# Side-chain edits in a minibinder against a Nitrososphaerota PepSY domain

A tryptophan on a helix, lying beside a run of β-strand residues, marked the site on the target, a PepSY domain-containing protein from Nitrososphaerota. The sequence used may represent a single domain of that protein.

Target: MIKPISDPDMRVKSWEEAKQLALQEAKRRLAVEIRKYWVDSISLEPRSHGGLWNVRLDLQTRKGFRKRLIKVAMKIDPETGEVREFAASAGSARAI

Starting minibinder, 84 residues: SLPGFIAFRFDPDNPEKTPALGRTFSIRPDDDRSVAVRILRAYKKGDKYYATVRIRGKTRRIEASYDPKNGFLTLLNDDLLKLL

The two are predicted to dock like this:
């Protein structure tokens, strides 16, 4: 009798949806092609406490012939899908 | 409507390479409090999976759930709150 994804007040109802939204937002904000990704961590505080999705990704990106490792972290509002915080940092290795 | 949780990438054959080690997450026992949870270790022992966390100045062990399809270890916030 668990139907969490049918809650009409939530835009981001699952780990998978939070992951996909985070990937789309990273692609948009960084203006890159994402070649590979790894989910580092995902967490959710409960809605009753004003919780947000916290998503951390490692991205292997491409822009033209350049490949880069980028780490992103973002907080996503589960009700609206709004990205409340976004941070990105360059990785140490350059793609060849 | 998912209960609160912390999930992170985990390879049981290389637990020391877990990216979340040393990272701090936040849990909330109520609207007025936030408590830091730092992941110290994650490992498999027998048929079960565990994490060692630092929470309120104490080092505690908690049983975790492993998803082999996705390679993630999950700590439920309800279980973490029991450590407070």
């Amino acid at each position: 009798m668990i139907k969490p994804i049918s809650d009409p007040d939530m835009r981001v109802k699952s780990w998978e949806e939070a992951k996909q939204l985070a990937l789309q937002e990273a692609k948009r904000r960084l203006a890159v092609e994402i070649r590979k990704y790894w989910v580092d961590s995902i967490s959710l505080e409960p809605r009753s406490h004003g919780g947000l999705w916290n998503v951390r990704l490692d991205l292997q990106t491409r822009k033209g012939f350049r490949k880069r490792l980028i780490k992103v972290a973002m907080k996503i509002d589960p009700e609206t899908g709004e990205v409340r915080e976004f941070a990105a940092s360059a990785g140490s290795a350059r793609a060849i | 409507s998912l209960p609160g949780f912390i999930a992170f990438r985990f390879d049981p054959d290389n637990p020391e390479k877990t990216p979340a080690l040393g990272r701090t997450f936040s849990i909330r026992p109520d609207d007025d409090r936030s408590v830091a949870v730092r992941i110290l270790r994650a490992y498999k022992k027998g048929d079960k999976y565990y994490a060692t966390v630092r929470i309120r100045g104490k080092t505690r062990r908690i049983e975790a759930s492993y998803d082999p399809k996705n390679g993630f270890l999950t700590l439920l916030n309800d279980d973490l709150l029991k450590l407070l």

All structures were predicted, and all outcomes were computed from them rather than measured.

In the starting model, the binder's first strand paired with a target strand through backbone hydrogen bonds from Phe5, Ala7 and Arg9 to target Leu44, Ile42 and Asp40, respectively. Binder Phe5 and Phe72 met the target's tryptophan, Trp15, while the binder's second strand faced the polar target residues Ser41, Ser43, Glu45 and Arg56. Each variant was made from, and compared with, the best design so far, termed the working design.

## The paired strand and its flanking loops

The variant combining R9F in the first strand with D31P in a loop was disfavored by the calculation. Binder Arg9 had rested against target Trp38 and Asp40 and formed a salt bridge with Asp58. Phenylalanine only grazed target Val39 and Asp40, and the backbone hydrogen bond was lost. Binder Pro31 also loosened the contact with target His49. Removing a positive charge from an acidic patch was a plausible cost, although the edits were not separated.

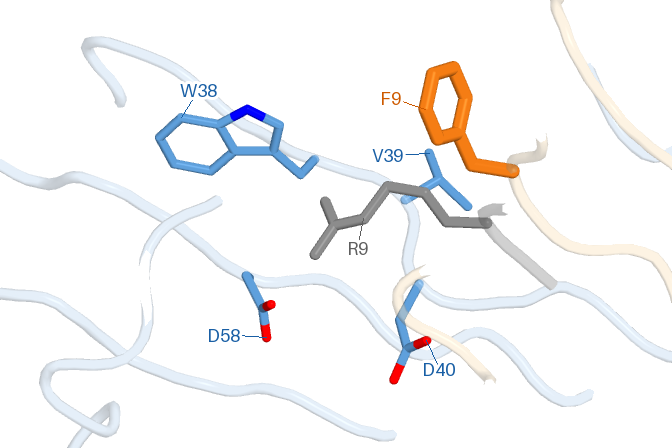
Binder edit R9F, with the old side chain in gray, the new one in orange, and target Trp38, Val39, Asp40 and Asp58 in blue. In every panel, a dashed line is a polar contact in that particular model; the description keeps to bonds found in a majority of the models.

F5W and F25Q, in the first and second strands, greatly underperformed in silico. Binder Phe5 had occupied a hydrophobic patch of target Trp15, Ile42, Leu44 and Trp53, and Phe25 had covered target Ser41 and Ser43. The variant could not be placed reliably on the target. The larger indole may have fitted poorly, or glutamine may have been a poor substitute for a flat ring.

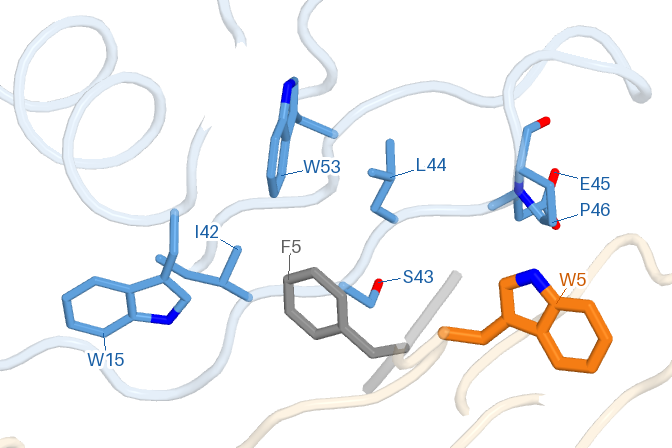
F5W, overlaid on the earlier design's pose, near target Trp15, Ile42, Leu44 and Trp53.

At the same positions, F5L with F25S was far inferior by the score. Again, no dependable arrangement of the complex emerged. Both edits replaced aromatic rings with smaller side chains, which probably left less surface to bury against the target.

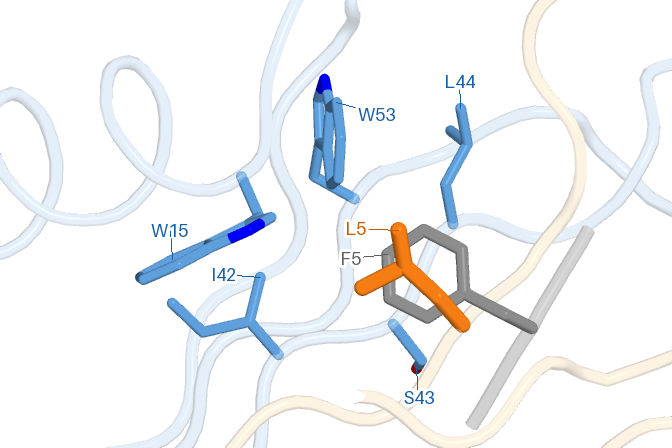
F5L among target Trp15, Ile42, Ser43, Leu44 and Trp53.

The loop edit T18S was expected to enhance affinity, and it entered the working design. Neither threonine nor serine, which lacks threonine's methyl group, made a persistent contact with the target, so the contacts did not explain the gain.

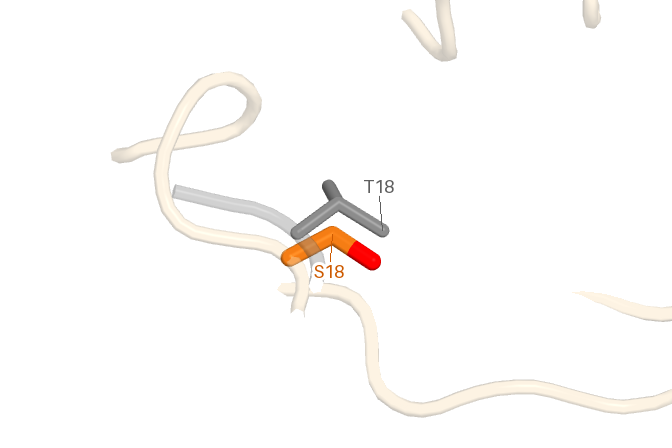
T18S, with no target residue close enough to be drawn.

L2E and G4M, both in the N-terminal loop, were strongly disfavored by the calculation. Binder Leu2 had nestled among target Met10, Lys13, Leu44 and Trp53, whereas Gly4 had only skimmed target Leu44, Glu45 and Pro46. The new binding geometry was too uncertain to interpret. A carboxylate would be costly to bury in leucine's largely nonpolar surroundings, and replacing glycine may also have restricted the loop.

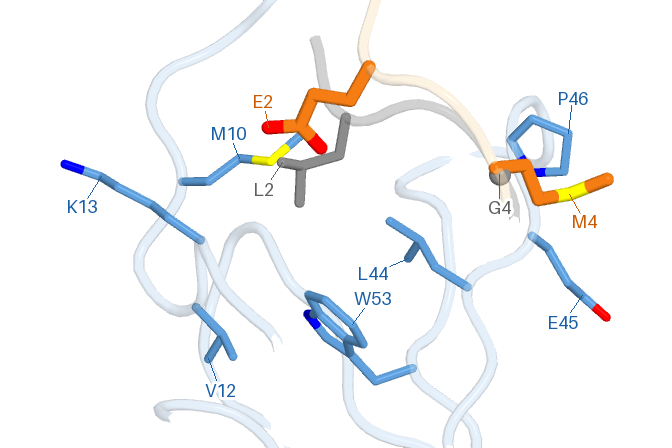
L2E and G4M, overlaid on the earlier design's pose, near target Met10, Lys13, Leu44, Pro46 and Trp53.

## The surface around target Trp15 and Trp53

A7M in the first strand, together with N77Q in the helix, outperformed the working design by a wide margin in silico, and both edits were carried forward. Binder Ala7 had offered only a backbone hydrogen bond to target Ile42. Met7 kept that bond and laid its side chain against target Trp15 and Ile42, while binder Phe5 gave up its contact with Trp15. Binder Gln77 settled against target Pro46, which asparagine had scarcely reached. A flexible, nonpolar methionine plausibly filled space that alanine had left empty, but the gain belonged to the pair.

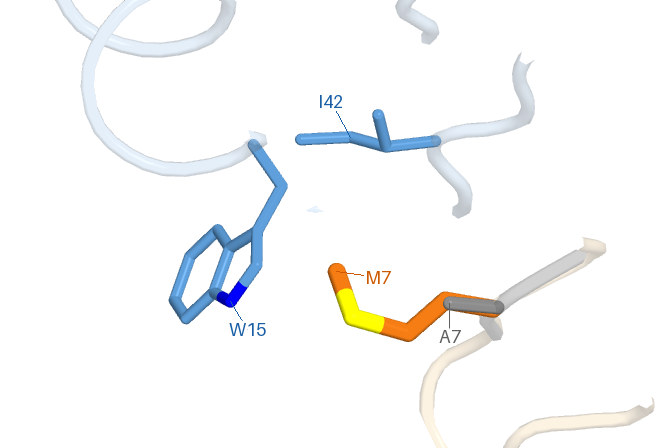
A7M beside target Trp15 and Ile42.

The combination of F5Y and Q77I was expected to reduce affinity. Binder Tyr5 retained the backbone bond to target Leu44 and the contact with Trp53, but no longer leaned against Leu44. Binder Ile77 touched target Glu45 as well as Pro46, and the hydrogen bond to Glu45 passed from binder Ser26 to the backbone of Ile27. The tyrosine hydroxyl may have suited the hydrophobic patch poorly, although either edit could have been responsible.

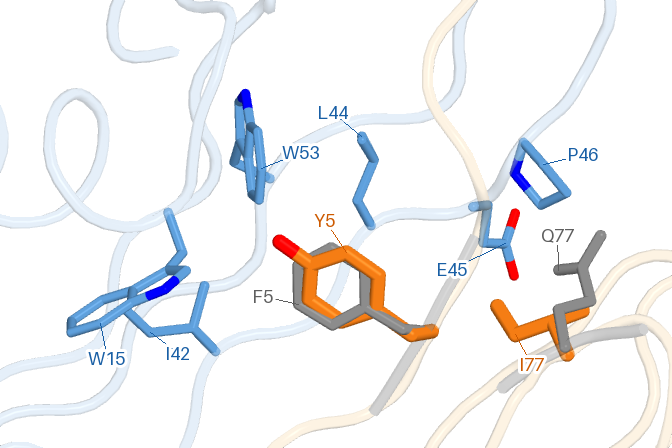
F5Y and Q77I with target Trp15, Ile42, Leu44, Glu45, Pro46 and Trp53.

F72I, a single edit in the seventh strand, was markedly inferior by the score. Binder Phe72 had spanned target Trp15 and Val39, whereas isoleucine reached only Trp15. A salt bridge gained between binder Arg23 and target Asp40 did not compensate. The broad ring therefore appeared to cover this surface in a way that a shorter, branched side chain could not.

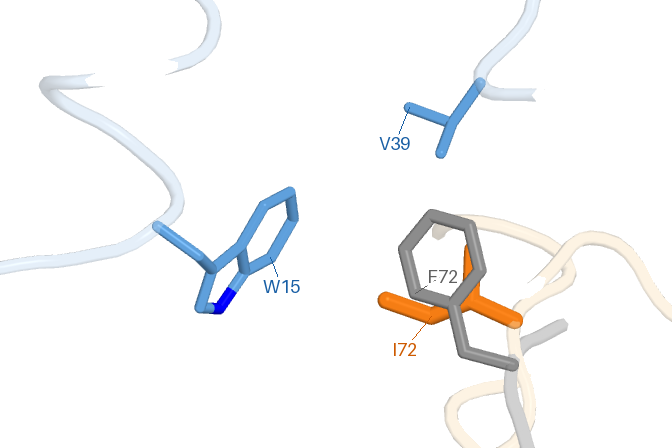
F72I next to target Trp15 and Val39.

## The charged surface around target Asp40 and Arg56

The calculation disfavored I6V with R9Y, both in the first strand. Valine preserved the contact of binder Ile6 with target Ser43. Tyrosine kept the backbone bond to target Asp40, but lost arginine's contact with Trp38 and its salt bridges, which in this working design reached both Asp40 and Asp58. Binder Arg23 paired with Asp40 instead. As with R9F, the result suggested that an aromatic ring could not replace a positive charge here.

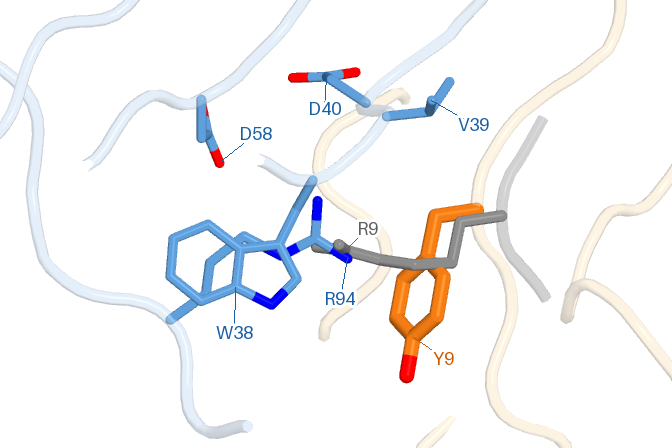
R9Y near target Trp38, Val39, Asp40, Asp58 and Arg94.

R23S, in the second strand, left predicted affinity about the same and was not retained. Binder Arg23 had hydrogen-bonded to target Ser41 while lying against the similarly charged Arg56. Serine hardly reached Arg56, which instead met binder Phe25 and the backbone of Thr24. Relief of repulsion and the new contacts may have balanced what was lost.

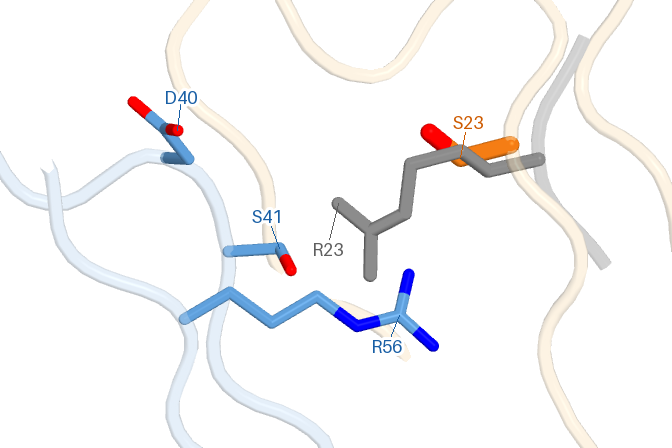
R23S facing target Asp40, Ser41 and Arg56.

The charge reversal R23E performed on a par with the working design in silico, so arginine stayed. Binder Glu23 formed a salt bridge with target Arg56 in place of the hydrogen bond to Ser41, and binder Thr24 and Phe25 again engaged Arg56. The ion pair brought no evident benefit, perhaps because the cost of shedding water offset the attraction.

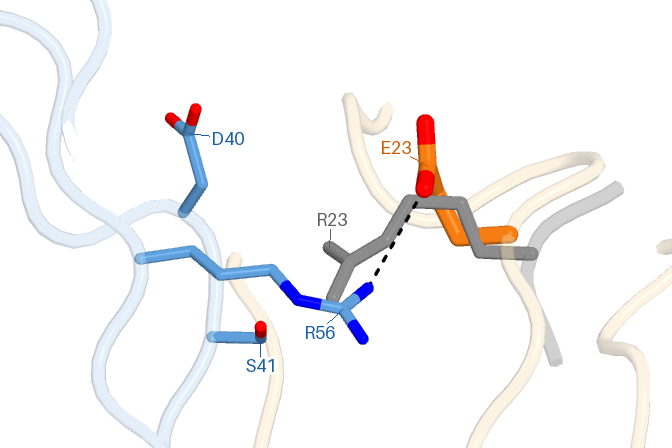
R23E facing target Asp40, Ser41 and Arg56.

## The first strand and the rim of the interface

M7R in the first strand and P19T in a loop were together expected to reduce affinity sharply. Binder Met7 had covered target Trp15 and Ile42, and Pro19 had rested on target Asp40. The prediction gave the variant no trustworthy placement. Introducing a charge at a hydrophobic contact was a likely cause, though the loss of proline's rigidity may have contributed.

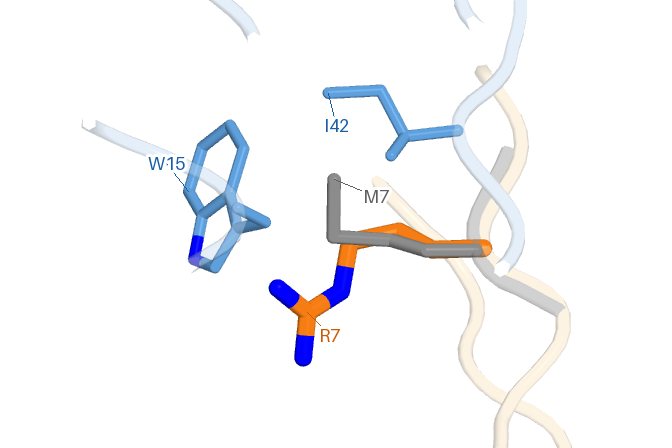
M7R beside target Trp15 and Ile42.

The loop edits G4L and D30T underperformed substantially in silico. Binder Leu4 pressed against target Pro46, as did binder Arg28, while Thr30 lost aspartate's faint contact with target His49. Binder Phe5 no longer lay against target Leu44, and binder Ser26 lost its hydrogen bond to target Glu45. Bulk at position 4 may have displaced neighboring interactions, a reading consistent with the G4M variant.

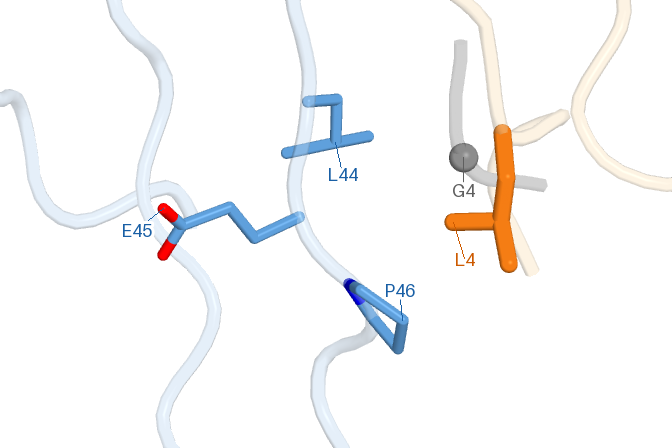
G4L alongside target Leu44, Glu45 and Pro46.

P3W in the N-terminal loop, paired with M7F, was heavily disfavored by the calculation. Binder Trp3 met target Ile5 and Leu44, where proline had only brushed Leu44. Binder Phe7 kept methionine's contacts and, along with Phe5 and Thr74, reached target Ile2. However, binder Leu2 parted from target Lys13 and Leu44, and binder Ile6 from target Ser43. The larger rings may have recruited the target's N-terminus at the expense of more useful contacts.

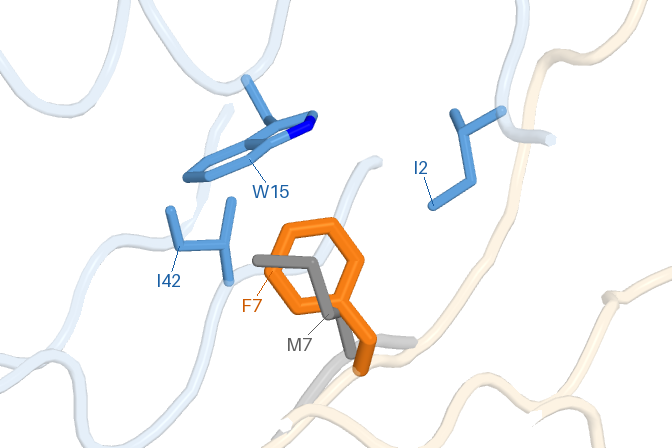
M7F with target Ile2, Trp15 and Ile42.

R28V in a loop and I62V in the fifth strand were roughly neutral by the score and were not kept. Binder Arg28 had lain against target Glu45 and His49, whereas Val28 met Glu45, Pro46 and Arg47. Binder position 62 had no lasting target contact in either form, and binder Arg9 lost its contact with target Trp38. This part of the rim seemed to tolerate an exchange of partners.

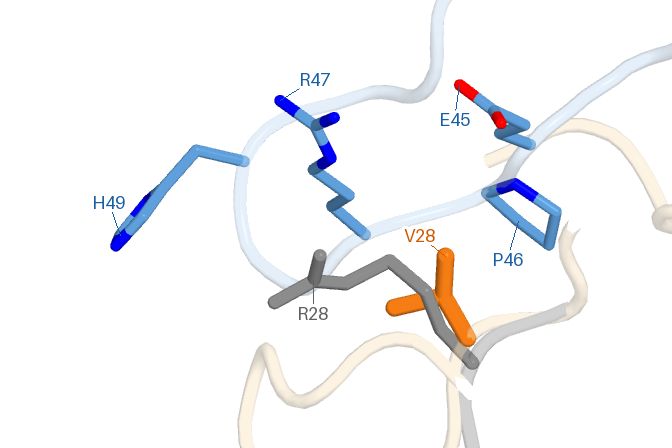
R28V near target Glu45, Pro46, Arg47 and His49.

F8R and S26K, in the first and second strands, were expected to reduce affinity greatly. Binder Phe8 had covered target Ser41, and Ser26 had hydrogen-bonded to target Glu45. No reliable complex was obtained. Long, positively charged side chains may have fitted poorly despite the acidic target residues nearby, but their separate effects remained unknown.

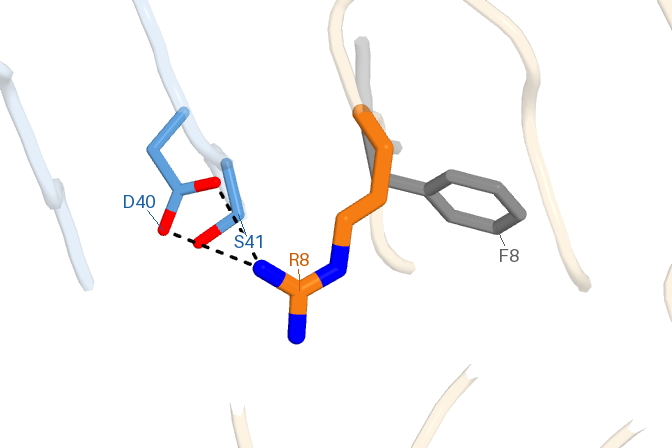
F8R beside target Asp40 and Ser41.

## The interface as a whole

The best design overall carried A7M, T18S and N77Q. It was far superior to the starting design by the score, and its interface was predicted with confidence.

Final design: SLPGFIMFRFDPDNPEKSPALGRTFSIRPDDDRSVAVRILRAYKKGDKYYATVRIRGKTRRIEASYDPKNGFLTLLQDDLLKLL

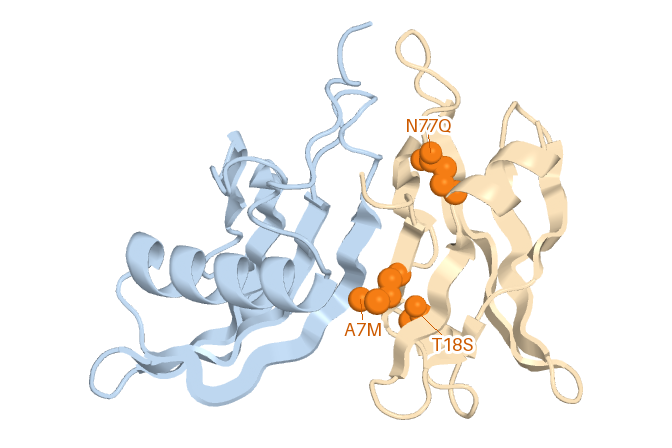
The final complex, with the target in pale blue, the binder in pale orange, and the side chains changed by A7M, T18S and N77Q as orange spheres.

The predictions favored a binder strand paired through positions 5, 7 and 9 with target Leu44, Ile42 and Asp40, supported by closely fitting hydrophobic side chains. These were binder Leu2 and Phe5 against target Leu44 and Trp53, Met7 against target Trp15 and Ile42, and Phe72 across target Trp15 and Val39. Of these, only Phe72 was tested by a lone edit. The favored design also placed Arg9 by target Asp40 and Asp58, Phe8 and Phe25 over target Ser41, Ser26 by target Glu45 and Gln77 on target Pro46. Serine was preferred at binder position 18 without a direct contact, while positions 23 and 28 appeared tolerant.

The calculations argued against a smaller, branched side chain at binder position 72. Less conclusively, because the edits came in pairs, they disfavored charges at positions 2, 7, 8 and 26, added bulk at 3 and 4, aromatic rings at 7 and 9, and replacement of Phe5 or Phe25. Extra contacts brought no predicted benefit when those along the paired strand were given up in exchange.